The surface this antibody Fv covers on tubulin-specific chaperone A, from flowering plants, is helical and rich in charged side chains, with a patch of methionine and tyrosine among them. All structures and effects on binding described here come from computation, not experiment.

Target: MATIRNLKIKSGTCKRIIKELHSYEKEVEREAAKTADMKEKGADPYDLKQQENVLAESRMMIPDCRKRLEASLADLKGTLELHERFTDLPSHVKKA

Starting design: VH: EVQLVESGGGLVQPGGSLRLSCAASGFTVNDYRMNWVRQAPGKGLEWVSWIQRGLKRTYYADSVKGRFTISRDNAKNSLSLQMNSLRDEDTAVYYCARLWDGDPDDEIFVWGQGTTVTVSS VL: DIQMTQSPSSVSASVGDRVTITCRASQGDDDDLAWYQQKPGKAPKFLIYAASLLASGVPSRFSGSGSGTDFTLTISSLQPEDFATYYCLQDDVKVLTFGGGTKVEIK

Binder residues are marked HC (heavy chain) or LC (light chain), and unmarked residues are the target's. Numbering is sequential along each chain.

## Round 1

HC Y59 grazes E27, and LC V93 rests against K19, E20 and S23. What does HC Y59I/LC V93D do?

Result: The pair is predicted to weaken binding, and no reliable pose emerges. An aspartate near E20 may be repelled, but neither swap is tested alone.

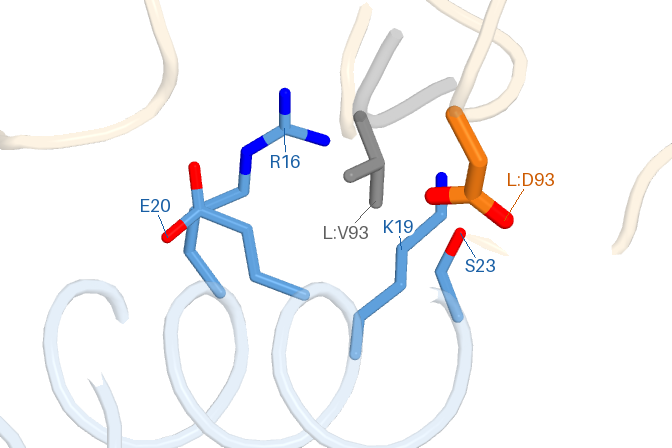
LC V93D beside R16, K19, E20 and S23, with the old side chain gray, the new one orange and target residues blue. Only one of the repeated predictions is pictured each time, with dashes for its possible hydrogen bonds; only those that persist from model to model count as bonds in the text.

## Round 2

LC D32, in CDR-L1, forms a salt bridge with R16. How does LC D32W fare?

Result: The modelled interface improves, making this the running best. Tryptophan lies against R16, while CDR-H2 gains contacts with E57, M60 and M61 and some contacts elsewhere lapse. A neutral neighbour may suit this spot better than another acid in an already acidic loop.

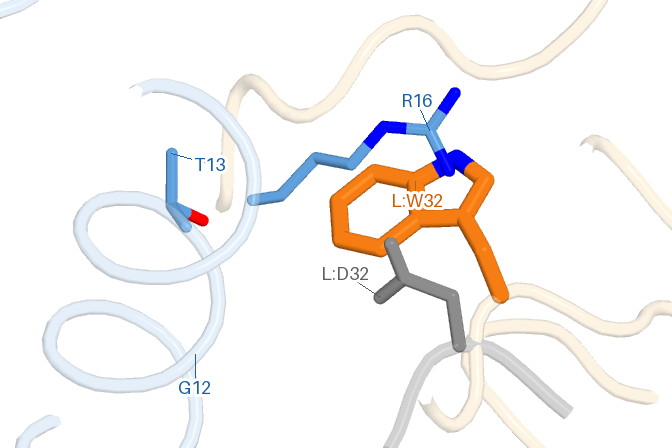
LC D32W with G12, T13 and R16.

## Round 3

HC G102 makes a backbone hydrogen bond to T13, and LC V93 now touches K19, E20 and Y24. What follows from HC G102R/LC V93A?

Result: The modelled interface deteriorates sharply, leaving no trustworthy pose. Arginine may crowd CDR-H3 and alanine may leave a gap, though their effects cannot be separated.

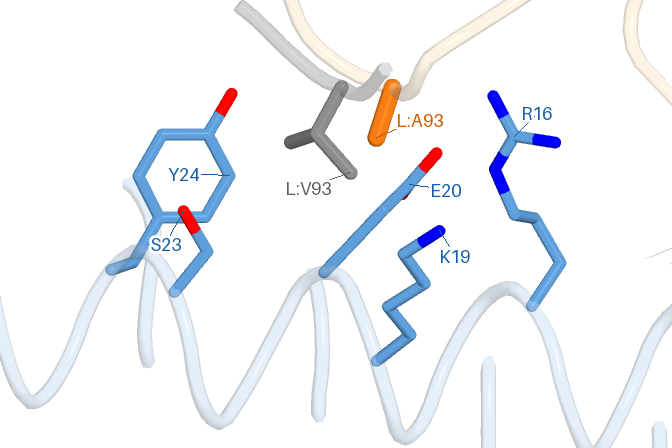
LC V93A with K19, E20, S23 and Y24.

## Round 4

LC K94, in CDR-L3, touches S23 and forms a salt bridge with E27, but sits near the positive R30. Does LC K94N matter?

Result: Predicted binding is about the same, and the running best stands. Asparagine only brushes S23. Relief from R30 may offset the lost bridge.

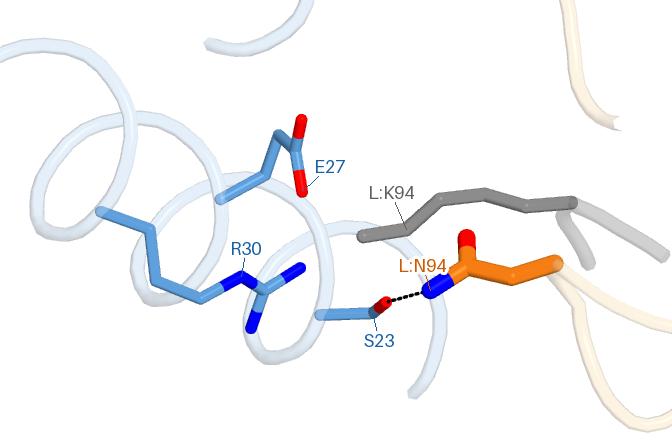
LC K94N with S23, E27 and R30.

## Round 5

LC D29 pairs with the charge of K19, and LC L53 leans on I9. What comes of LC D29E/LC L53V?

Result: The modelled interface holds level, and neither swap is kept. Valine still reaches I9, while glutamate scarcely meets K19, suggesting that this salt bridge contributes little.

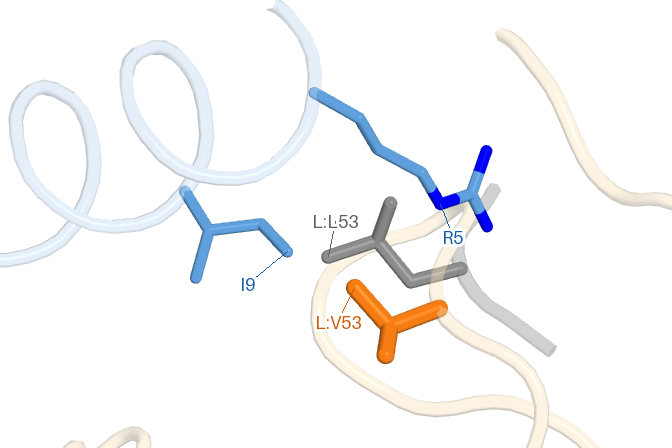
LC L53V with R5 and I9.

## Round 6

LC D91 holds R16 through a salt bridge and a backbone hydrogen bond. What happens with LC D91W?

Result: This swap is predicted to weaken binding. Tryptophan makes neither bond and only skims R16, and CDR-H2 loses contacts with S58 and E27. The ring is probably too bulky here.

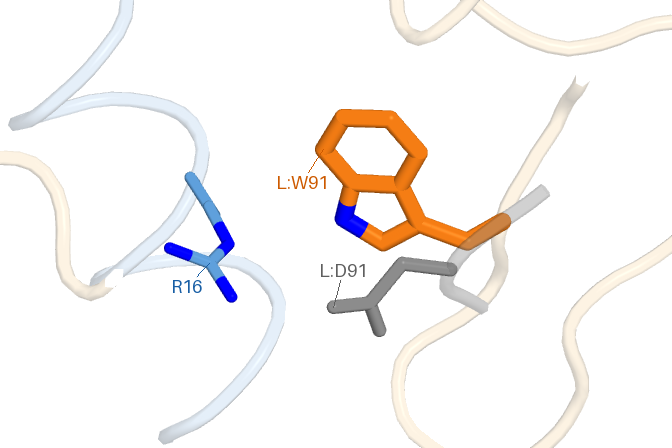
LC D91W with R16.

## Round 7

HC R57, in CDR-H2, forms a salt bridge with E27, hydrogen-bonds to S58 and lies against E57 and M61. How does HC R57K compare?

Result: It is predicted to strengthen binding greatly and becomes the running best. Lysine keeps all those contacts, while HC Q52 gains a hydrogen bond to D64 and HC Y59 meets Y24. Its smaller charged tip may let these neighbours settle closer.

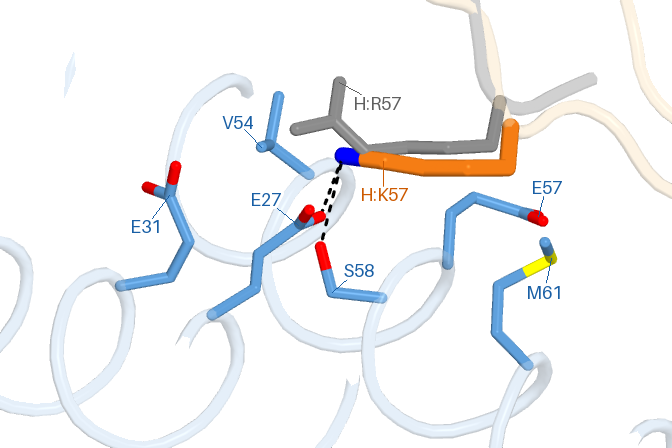
HC R57K with E27, E57, S58 and M61.

## Round 8

LC D91 still makes both bonds to R16. What is the effect of LC D91T?

Result: Predicted binding hardly moves, so aspartate stays. Threonine gives up the salt bridge but preserves the backbone hydrogen bond, suggesting that compactness matters more here than charge.

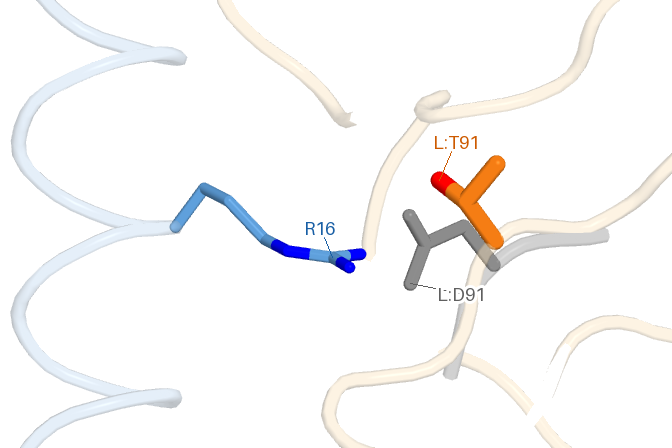
LC D91T with R16.

## Round 9

LC W32 now covers G12, T13 and R16. What does LC W32Q change?

Result: The modelled interface is about as good, and tryptophan remains. Glutamine touches only R16, so an uncharged side chain against that arginine may be enough.

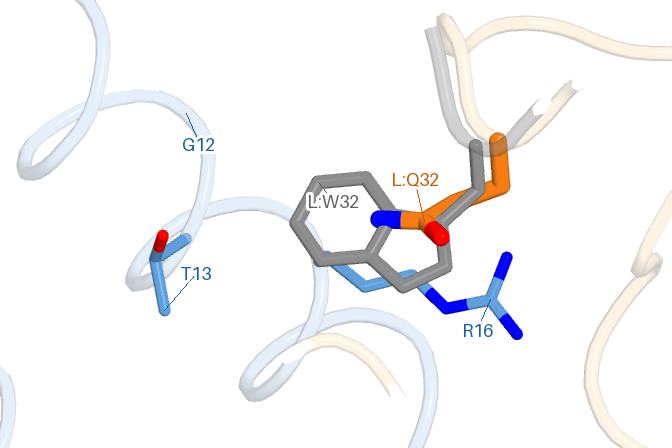
LC W32Q with G12, T13 and R16.

## Round 10

LC K94 lies along S23, Y24 and E27, hydrogen-bonding to S23 and keeping its salt bridge with E27. How does LC K94Y do?

Result: The modelled interface deteriorates. Tyrosine touches the same residues and trades the bridge for a hydrogen bond, but HC Y59 loses its packing against Y24 and E27. Since neutral asparagine is tolerated, crowding is a likelier cause than lost charge.

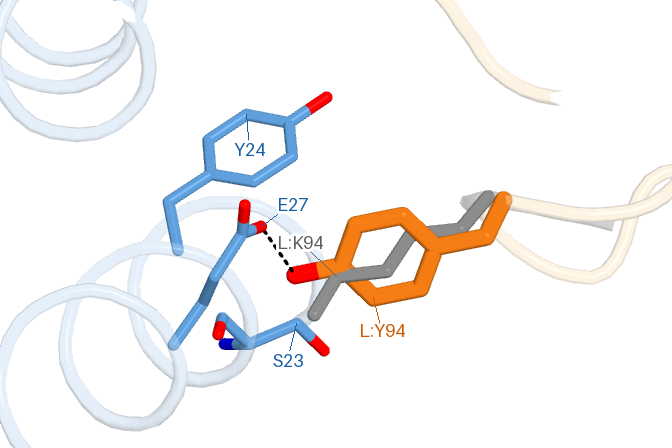
LC K94Y with S23, Y24 and E27.

## Round 11

In CDR-H3, neither HC P104 nor HC F109 touches the target consistently. Does HC P104T/HC F109D make a difference?

Result: Together they are predicted to strengthen binding, and both join the running best. Neither new residue makes a lasting contact, but HC D103 gains packing and a salt bridge with R68. One or both swaps may reshape the loop.

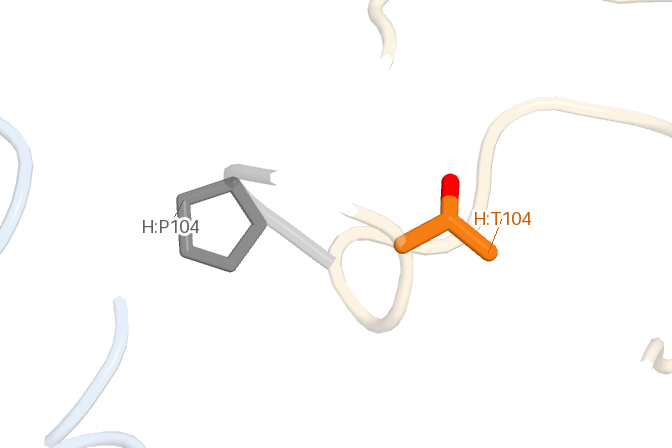
HC P104T, with the old binder laid onto the new pose and no target residue near enough to draw.

## Round 12

HC K57 engages E27, E57, S58 and M61, while LC V93 sits against K19, E20 and Y24. What about HC K57Q/LC V93R?

Result: The modelled interface deteriorates badly, and the pose shifts. Glutamine retains only M61, and the new arginine meets E20 but also the like-charged R16. The lost E27 bridge and the repulsion could each contribute.

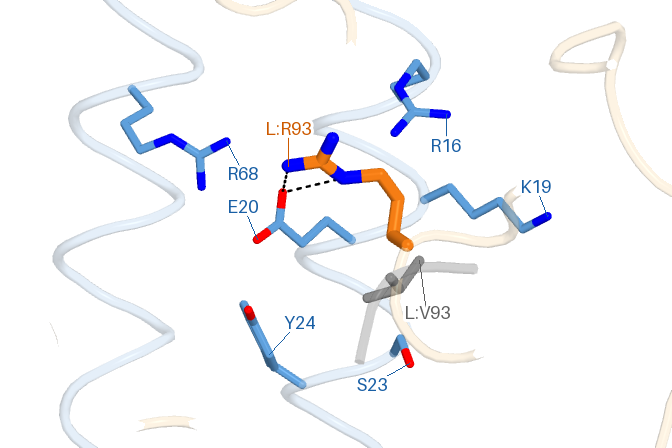
LC V93R with R16, K19, E20 and Y24.

## Round 13

LC W32 still spans G12, T13 and R16. What happens when LC W32D restores the starting residue?

Result: The reversal is predicted to weaken binding. Aspartate regains its salt bridge with R16, but those from LC D29 to K19 and HC D103 to R68 disappear. An acid here seems to cost more elsewhere than it earns locally.

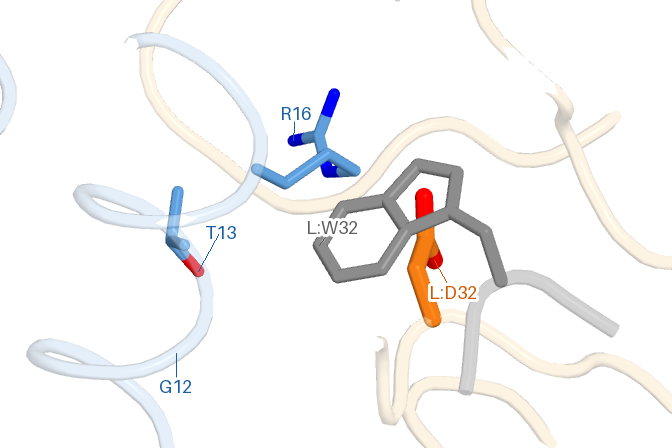
LC W32D with G12, T13 and R16.

## Round 14

HC Q52 touches M61 and hydrogen-bonds to D64, and LC W32 covers G12, T13 and R16. Where does HC Q52R/LC W32E lead?

Result: This pair is predicted to weaken binding greatly. Arginine keeps M61 but loses D64, glutamate keeps only R16, and HC W50 comes off M61. Crowding in CDR-H2 and another acid in CDR-L1 are both plausible causes.

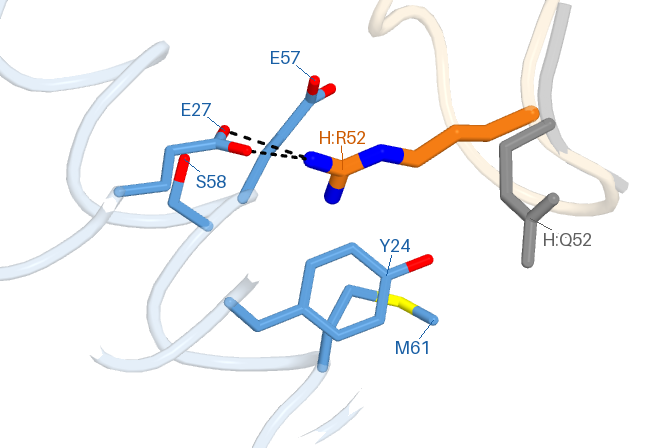
HC Q52R with Y24, E27, E57, S58 and M61, the old binder laid onto the new pose.

## Round 15

HC D105 and HC D106, in CDR-H3, have no persistent target contacts. What does HC D105P/HC D106Q bring?

Result: The modelled interface improves, and both swaps enter the running best. Proline rests on T13, while glutamine finds no stable partner. HC D101 gains a backbone hydrogen bond to R68 as HC D103 releases it. New packing, a stiffer loop or less negative charge could each help.

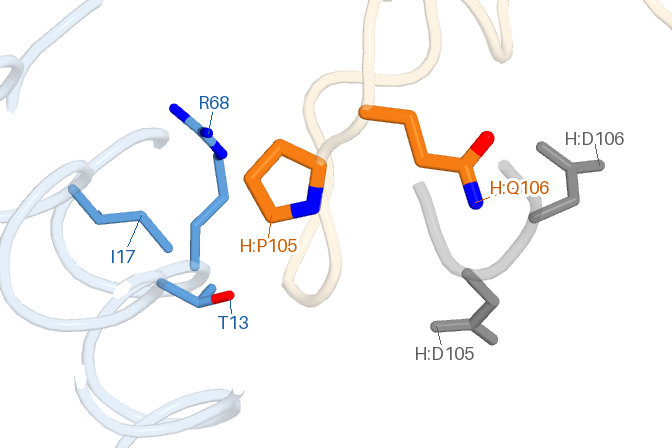
HC D105P/HC D106Q with T13, I17 and R68, the old binder laid onto the new pose.

## Round 16

LC D29 still forms its salt bridge with K19. How does LC D29T fare?

Result: Predicted binding is essentially unchanged, and the swap is not kept. Threonine makes no lasting contact, but LC D30 and LC D92 also pair with K19 in the running best, which may make this bridge dispensable.

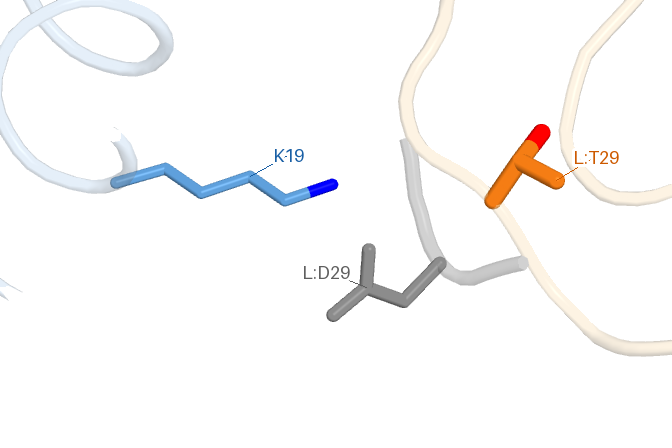
LC D29T with K19.

## Round 17

HC R53 forms a salt bridge with D64 while lying close to the positive R68. What is the net effect of HC R53N?

Result: The modelled interface deteriorates. Asparagine has no steady hold on the target, and hydrogen bonds from HC R33 to Y24 and HC D101 to R68 vanish. Attraction to D64 apparently outweighs repulsion from R68.

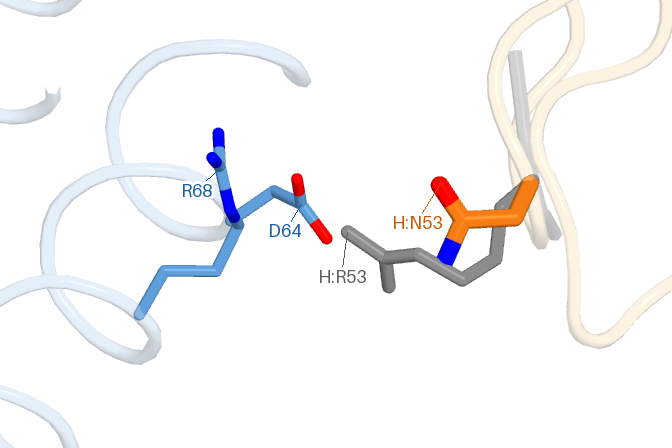
HC R53N with D64 and R68.

## What the target favors

The overall best is the round 15 design, carrying LC D32W and HC R57K/P104T/D105P/D106Q/F109D. Together these swaps are predicted to strengthen binding greatly over the start.

Final design: VH: EVQLVESGGGLVQPGGSLRLSCAASGFTVNDYRMNWVRQAPGKGLEWVSWIQRGLKKTYYADSVKGRFTISRDNAKNSLSLQMNSLRDEDTAVYYCARLWDGDTPQEIDVWGQGTTVTVSS VL: DIQMTQSPSSVSASVGDRVTITCRASQGDDDWLAWYQQKPGKAPKFLIYAASLLASGVPSRFSGSGSGTDFTLTISSLQPEDFATYYCLQDDVKVLTFGGGTKVEIK

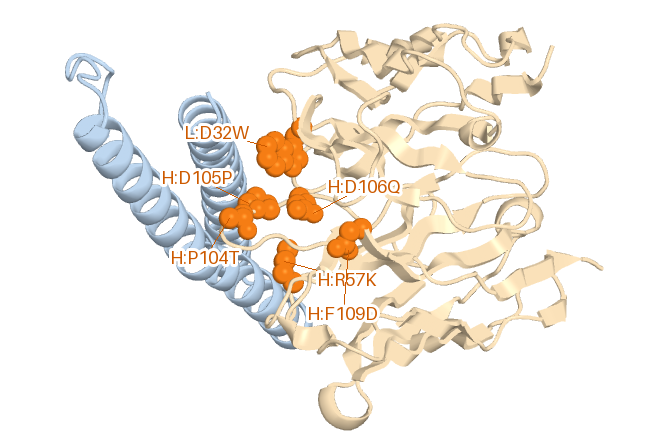
The final complex, with the target pale blue, the binder pale orange and side chains that differ from the start as orange spheres.

On the heavy chain, the predictions favor a CDR-H2 that surrounds M61 with HC W50, HC Q52, HC L55 and HC K57. They prefer lysine to arginine at HC 57, facing E27, and arginine to asparagine at HC 53, facing D64. CDR-H3 does better with its swaps in place, including a proline against T13, though the evidence comes only from pairs.

On the light chain, they favor an uncharged tryptophan or glutamine at LC 32 and a compact residue at LC 91, both against R16. Valine is the safest choice at LC 93, although every alternative comes with a second swap. The salt bridges from LC 29, LC 91 and LC 94 each appear dispensable. What the predictions advise against is an acid at LC 32 or a bulky aromatic ring at LC 91 or LC 94.